# How a minibinder sat on azurin, one substitution after another

The starting design was a 71-residue minibinder that laid its N-terminal loop and its first and third helices against azurin, a small bacterial copper protein.

Target sequence: MQFKVLVGGALLAPFIFAPSAWSAHHEEAAAEVAGANPDCQLTIEASDTMQYNTLEMSAPASCEEVTVTLVHTGRLPKEGMGHNWVLTTSADFNDVANAGMREGLSNNYIPSGDARVIAGSAIIGGGDSTSVTFSTSGMSADEAYTYFCSFPGHWGMMKGSFKLV

Starting binder: QFLNDDGTYNREFQLGVISMIVGHIFAKAEKNGKDTTDTKRRVKESLKAYADGDLNFFETVEALADIYAEQ

Predicted complex (target, then binder):
């Protein structure tokens, strides 16, 4: 028994004959980051020379969530000069970086299901960007946190401190 | 394992990074059907400059990234 699938291509022409001014404020589908507190949104750059542009990052302790956007400013491919942004406590940093080295690029060099990983972005290549959002509910302003690139060996210099302030 | 005592990348790690980038240069050139004669010459010049100390590690990576982008 065959069902005809009616693909209702409802072409919503954005027909705006708006006789009222409030119609002019009609937005397309809101951006997925609409309503996010801008103080809880951070950006960091990583380069072909295996460097972050900052080694210190902070967000207000009042943030329930933090979003970090990583921008790869280089030109080299992710297979040879990939970068990510991984967050742990400073005590866990070395063990997580070493464990991630064995996970491979397909797992973003991040240990799968590892509770020590507070946040982990995708590995990206030159010209790309990625974002990661994480909860601060298990974090404290009194704790030391380290962010780093987990691509093998990059955390030698690509590491910095994260703080809730 | 990756760093000298002064916190700089050691020579073995630097050579590993450079070797990986060179591999990607030629892989891209071959994928795009490029004649690699000039590419080979430019890579050799960059590697010699690195070996002679005329380019440091980061300068060498940038030179190789230029070659890669052109493939």
């Amino acid at each position: 028994m065959q069902f005809k699938v009616l693909v209702g291509g409802a072409l919503l022409a954005p027909f705006i004959f708006a006789p009222s001014a409030w119609s002019a404020h009609h937005e397309e589908a809101a951006a997925e980051v609409a309503g996010a507190n801008p103080d809880c949104q951070l950006t960091i750059e990583a380069s072909d020379t295996m460097q972050y542009n900052t080694l210190e990052m902070s967000a207000p302790a009042s943030c329930e969530e933090v979003t970090v956007t990583l921008v790869h400013t280089g030109r080299l491919p992710k297979e040879g000069m990939g970068h990510n942004w991984v967050l742990t406590t400073s005590a866990d940093f070395n063990d997580v970086a070493n464990a991630g080295m064995r996970e491979g690029l397909s797992n973003n060099y991040i240990p799968s299901g590892d509770a020590r990983v507070i946040a982990g972005s995708a590995i990206i290549g030159g010209g790309d960007s990625t974002s990661v959002t994480f909860s601060t509910s298990g974090m404290s302003a009194d704790e030391a946190y380290t962010y780093f690139c987990s691509f093998p060996g990059h955390w030698g210099m690509m590491k910095g401190s994260f703080k809730l302030v | 394992q990756f760093l000298n005592d002064d916190g700089t990348y050691n020579r073995e790690f630097q050579l590993g990074v450079i070797s990986m980038i060179v591999g990607h240069i030629f892989a891209k050139a071959e994928k795009n059907g490029k004649d690699t004669t000039d590419t080979k010459r430019r890579v050799k010049e960059s590697l010699k400059a690195y070996a002679d100390g005329d380019l440091n590690f980061f300068e060498t990576v940038e030179a190789l990234a230029d070659i890669y982008a052109e493939q």

In the binder's loop, F2 and L3 rested on the target's G153, W155 and G156, while Y9 hydrogen-bonded to the target backbone nearby. Binder residues Y9, F13, V17 and F57 gathered around target M50. Helix 1 continued across the target's L76 to G80 stretch, and helix 3 supplied E62 and D66, which formed salt bridges with target R75.

Nothing here was measured: every structure and every effect on binding is a prediction. Each candidate was made by substituting binder residues in the current lead, meaning the best design up to that point.

## Helix 3 and the loop at position 34

The first candidate combined F58T and A69H, both on helix 3. F58 had rested against target T49, and A69 had only grazed target R75. Adding the pair was predicted to make binding far weaker. The binder shifted to another pose, with neither new residue in steady contact. Trading a broad aromatic ring for a small polar side chain may have cost packing, but the bulkier histidine could also have been responsible.

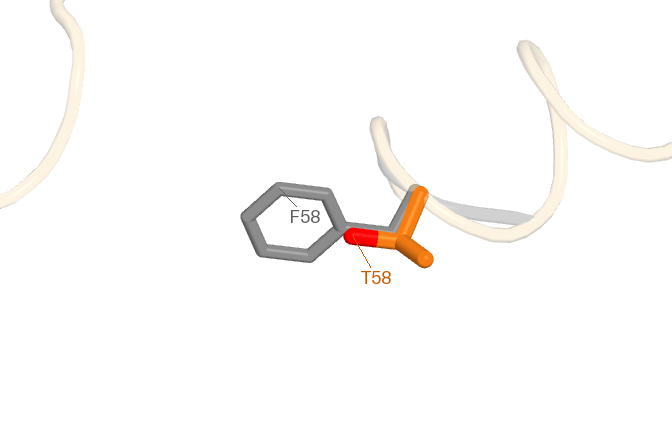
F58T, with the old binder overlaid on the new pose, the old side chain gray and the new one orange; target residues, blue in these close-ups, are too distant to appear here. These views use one predicted model apiece and draw its polar contacts as dashes; some don't hold up in repeat predictions, and the text doesn't count them.

F58I and A69N replaced the same two residues, the neighbors of target T49 and R75. The pair was computed to be roughly binding-neutral, and the starting design stayed. Again the pose changed and neither position held the target. The contacts did not explain why this pair was tolerated and the previous one was not.

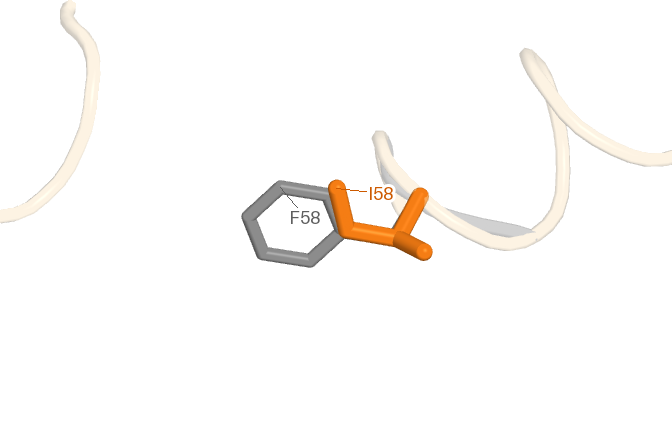
F58I, with the old binder overlaid on the new pose and no target residue near enough to draw.

K34R changed a loop lysine that had no lasting contact with azurin. After this substitution, predicted affinity was higher, and the candidate became the current lead. The arginine made no lasting contact either. It kept the positive charge and offered more hydrogen-bond donors, so it might have steadied the binder itself, but the interface showed no direct cause.

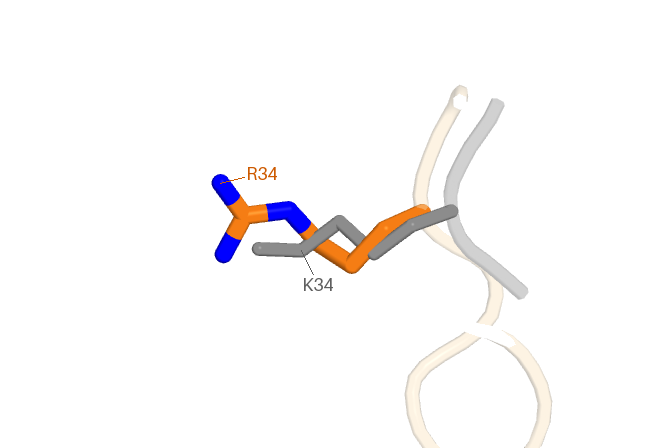
K34R, with no target residue within drawing distance.

## The N-terminal loop and its partners on helix 3

L3M came together with A65T. Loop residue L3 had lain on target G156, and A65 on helix 3 had met target L76. In this variant, modelled recognition of azurin was far poorer. Both contacts vanished as the binder moved. A branched, polar threonine may fit badly where alanine sat against a leucine, although the more flexible methionine could have contributed.

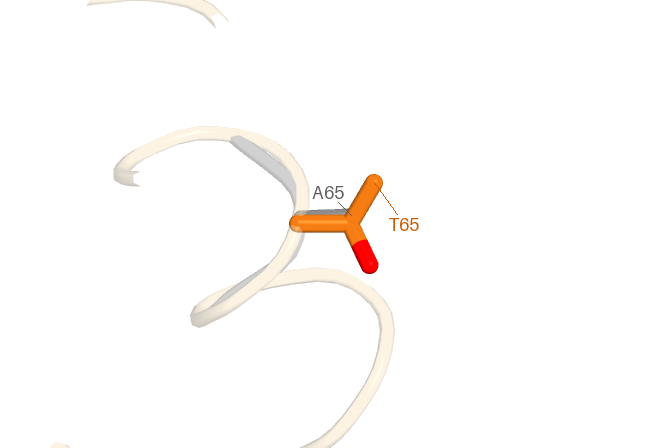
A65T, with the old binder superimposed on the new pose and no target residue in range.

F2L replaced the loop ring that lay against target G153 and W155. Compared with the current lead, its expected affinity was far lower. Leucine kept neither contact. Glycine leaves the backbone exposed, and a flat ring probably covered that surface and the neighboring tryptophan in a way a shorter, branched side chain could not.

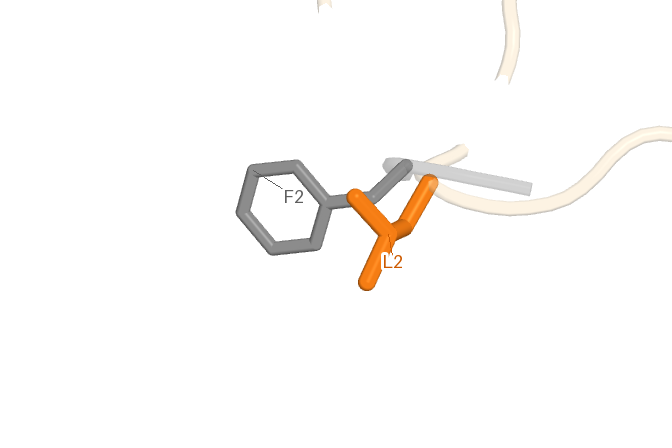
F2L, with the old binder laid over the new pose and no target residue close enough to show.

The next candidate paired F2Y, at that same G153 and W155 patch of the target, with F57L, where the helix 3 ring had touched target M50. Adding both was predicted to weaken binding greatly. Y2 preserved the old contacts, but L57 only brushed the methionine. New contacts from binder Y9 to target G156 and binder F58 to target M157 did not compensate. Thinner packing on target M50 was a plausible cause, though a penalty for the tyrosine hydroxyl could not be excluded.

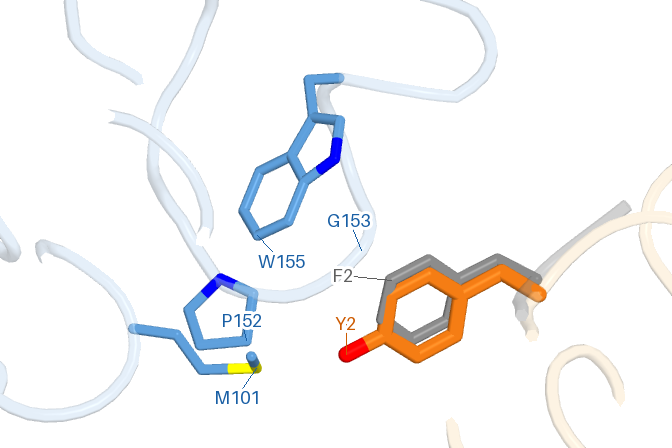
F2Y beside target M101, P152, G153 and W155.

## Helix 1 against target M50 and G80

F13N and M20Q put polar amides at two helix 1 positions. F13 had contacted target M50 and G153, and M20 had covered target G80. The combination was a large predicted loss for binding. The binder settled differently, with neither amide engaged. Asparagine was probably a poor stand-in for a ring against methionine, but its effect was not separated from that of M20Q.

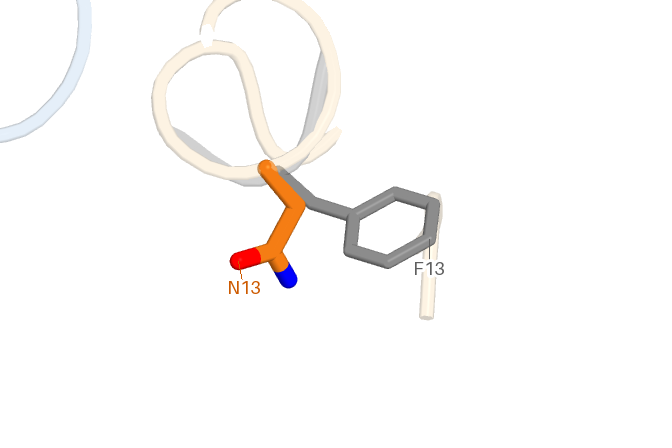
F13N, with the old binder overlaid on the new pose and no target residue nearby.

F2L was then combined with F13W, altering both phenylalanines on target G153, one also touching target W155 and the other target M50. In this variant, computed recognition was far poorer. The pose changed and both positions lost their hold. F2L had already been very damaging alone, so the result said little about tryptophan at position 13.

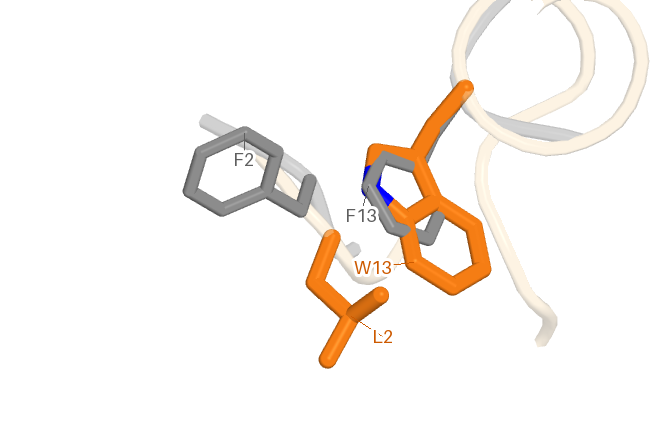
F2L and F13W, with the old binder superimposed on the new pose and no target residue in range.

T8S and M20K changed a loop threonine with no stable target contact and the methionine on target G80. Against the current lead, predicted affinity was higher, so both were carried forward alongside K34R. S8 remained uninvolved, and K20 still lay on the glycine. Binder Y9 picked up target G156 and binder F58 reached target M157, while binder V17 let go of target M50. Lysine's long hydrocarbon stem could plausibly pack as methionine had while bringing a positive charge near target E79. This candidate alone could not divide the credit.

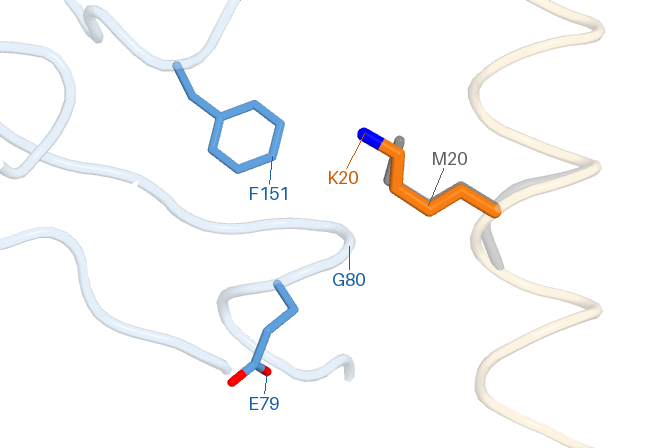
M20K beside target E79, G80 and F151.

F13Y and F57L altered two rings on target M50, the first of which also met target G153. Adding them to the binder was expected to make binding much weaker. Neither replacement held a contact in the resulting, different pose. Disturbing two sides of the methionine's surroundings may have loosened the whole cluster.

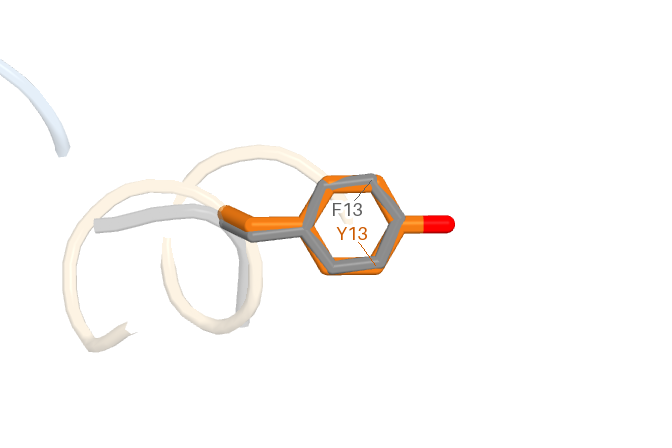
F13Y, with the old binder laid over the new pose and no target residue near enough to draw.

F13Y by itself added just a hydroxyl to the ring on target M50 and G153. It was a large loss for modelled binding. The binder could not be placed reliably, so there were no new contacts to interpret. In this background the hydroxyl may have been crowded or left without a hydrogen-bond partner.

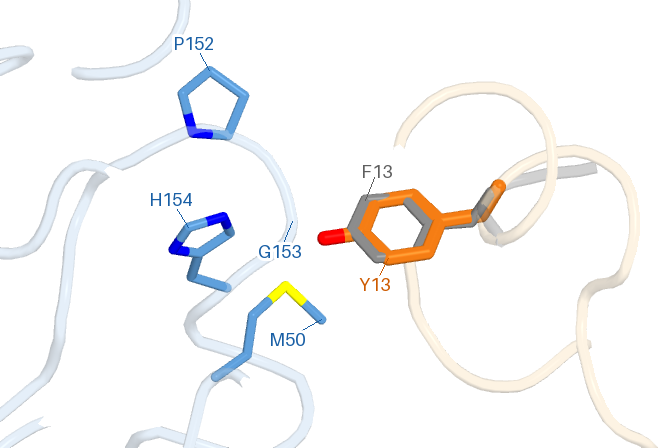
The F13Y variant placed on the earlier design's pose, with target M50, P152, G153 and H154.

K20M returned the lysine on target G80 to methionine while keeping binder S8. After this reversal, predicted affinity was far lower. Methionine still touched the glycine, so that contact alone did not account for the difference. The comparison isolated lysine as valuable in this background, probably through its charged tip near target E79.

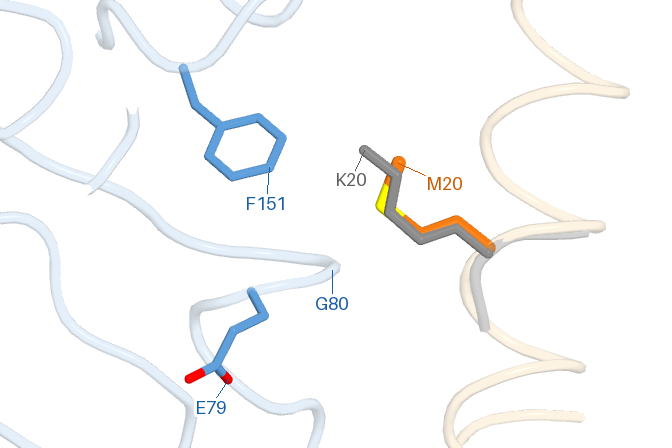
K20M beside target E79, G80 and F151.

F13I exchanged the ring on target M50 and G153 for a branched aliphatic side chain. In this variant, recognition was predicted to be far poorer, and no dependable pose emerged. Hydrophobicity alone was apparently insufficient here, and the ring's reach and flat face likely mattered.

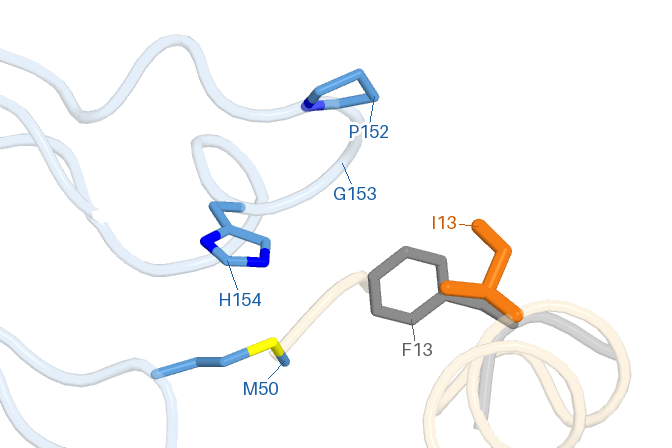
The F13I variant placed on the earlier design's pose, with target M50, P152, G153 and H154.

## The target's P152 to M157 and R75 to G80 stretches

Y9F was paired with A69Y. In the current lead, loop residue Y9 touched target M50, G156 and M157 and hydrogen-bonded to the backbone of target G153, H154 and M157. A69 sat against target R75. Relative to that lead, computed affinity was lower. The binder moved, and neither new ring found a steady partner. Phenylalanine lacks the hydroxyl that probably anchored Y9, and tyrosine may have been too large at position 69, so either could have contributed.

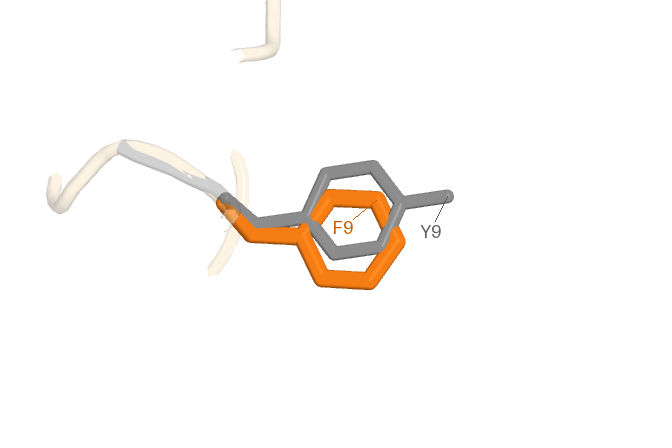
Y9F, with the old binder overlaid on the new pose and no target residue close enough to show.

K20A and Y68L shortened the lysine on target G80 and the helix 3 tyrosine spanning target R75, L76 and P77. Adding these substitutions was predicted to weaken binding. Both positions disengaged in an altered pose. That agreed with the earlier evidence for lysine, and leucine may also have covered less of the target loop than a ring, though Y68L was never tested alone.

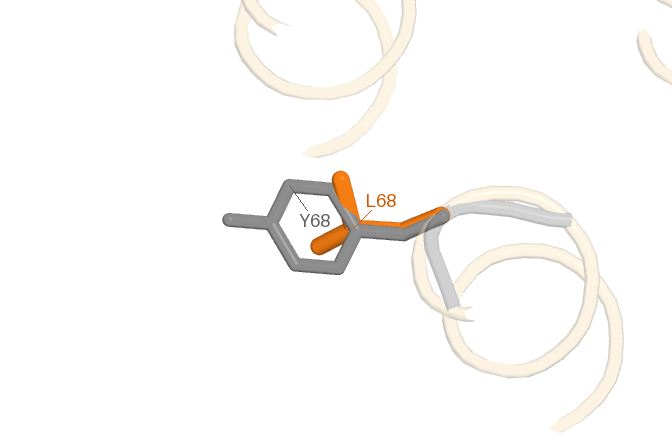
Y68L, with the old binder superimposed on the new pose and no target residue nearby.

N10I was combined with F13Y. Loop residue N10 had no persistent target contact, while F13 lay on target M50 and G153. The pair was a predicted gain for binding and became the current lead. Y13 kept both contacts and added a hydrogen bond to the backbone of target P152, and binder Y9 shifted its packing from target G156 to G153.

I10 made no steady contact, yet it was the only difference from the F13Y candidate that had fared so badly. It may have reshaped or stiffened the loop so that the tyrosine hydroxyl could find a partner. N10I was not tried alone, so how much the tyrosine itself added remained unknown.

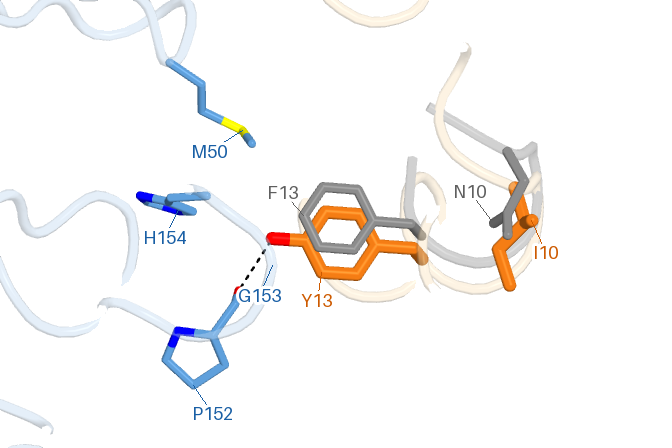
F13Y and N10I, with target M50, P152, G153 and H154.

H24R replaced the helix 1 histidine resting on target P77 and E79. After this substitution, expected affinity was far lower. Arginine made no stable contact despite the nearby glutamate. Binder Y13 and F57 also lost target M50, and binder A69 lost target R75. The compact ring probably fitted against the proline in a way that helped seat the rest of the binder.

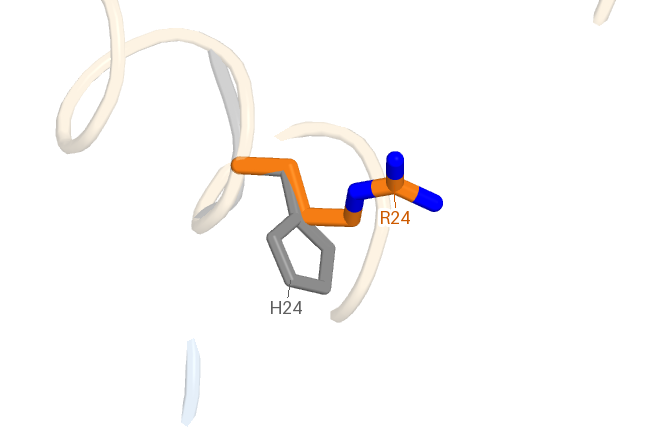
H24R, with the old binder laid over the new pose and no target residue in range.

## The interface as a whole

The best design carried T8S, N10I, F13Y, M20K and K34R. It was predicted to bind far better than the start, with a confidently modelled interface.

Final binder: QFLNDDGSYIREYQLGVISKIVGHIFAKAEKNGRDTTDTKRRVKESLKAYADGDLNFFETVEALADIYAEQ

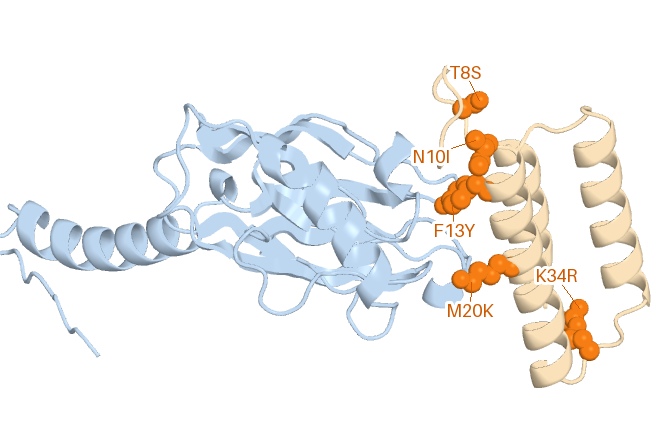
The final complex, with azurin pale blue, the binder pale orange and the side chains that differ from the start as orange spheres.

The predictions favored an aromatic cluster over target M50 and the exposed backbone around target G153. On the binder, that meant phenylalanine at 2, 57 and 58, and tyrosine at 9 to hydrogen-bond with the target backbone. Position 13 suited phenylalanine, or tyrosine when I10 accompanied it.

Along the target's R75 to G80 stretch, they favored lysine at binder position 20, which in the final model lay on target G80 and hydrogen-bonded to the backbone of target E79. The best design also kept a compact histidine at 24, tyrosine at 68 and small alanines at 65 and 69. Binder I21 on target L76 and the salt bridges from binder E62 and D66 to target R75 persisted, but were never varied.

The clearest things to avoid were aliphatic replacements for the rings at binder positions 2 and 13, methionine in place of K20, and arginine at 24. The evidence at positions 3, 9, 57, 58, 65, 68 and 69 was less certain because it came only from paired substitutions, and one pair at 58 and 69 was tolerated. Binder loop positions 10 and 34 also affected predicted binding without steadily touching azurin, so contacts alone were an incomplete guide to what this target favored.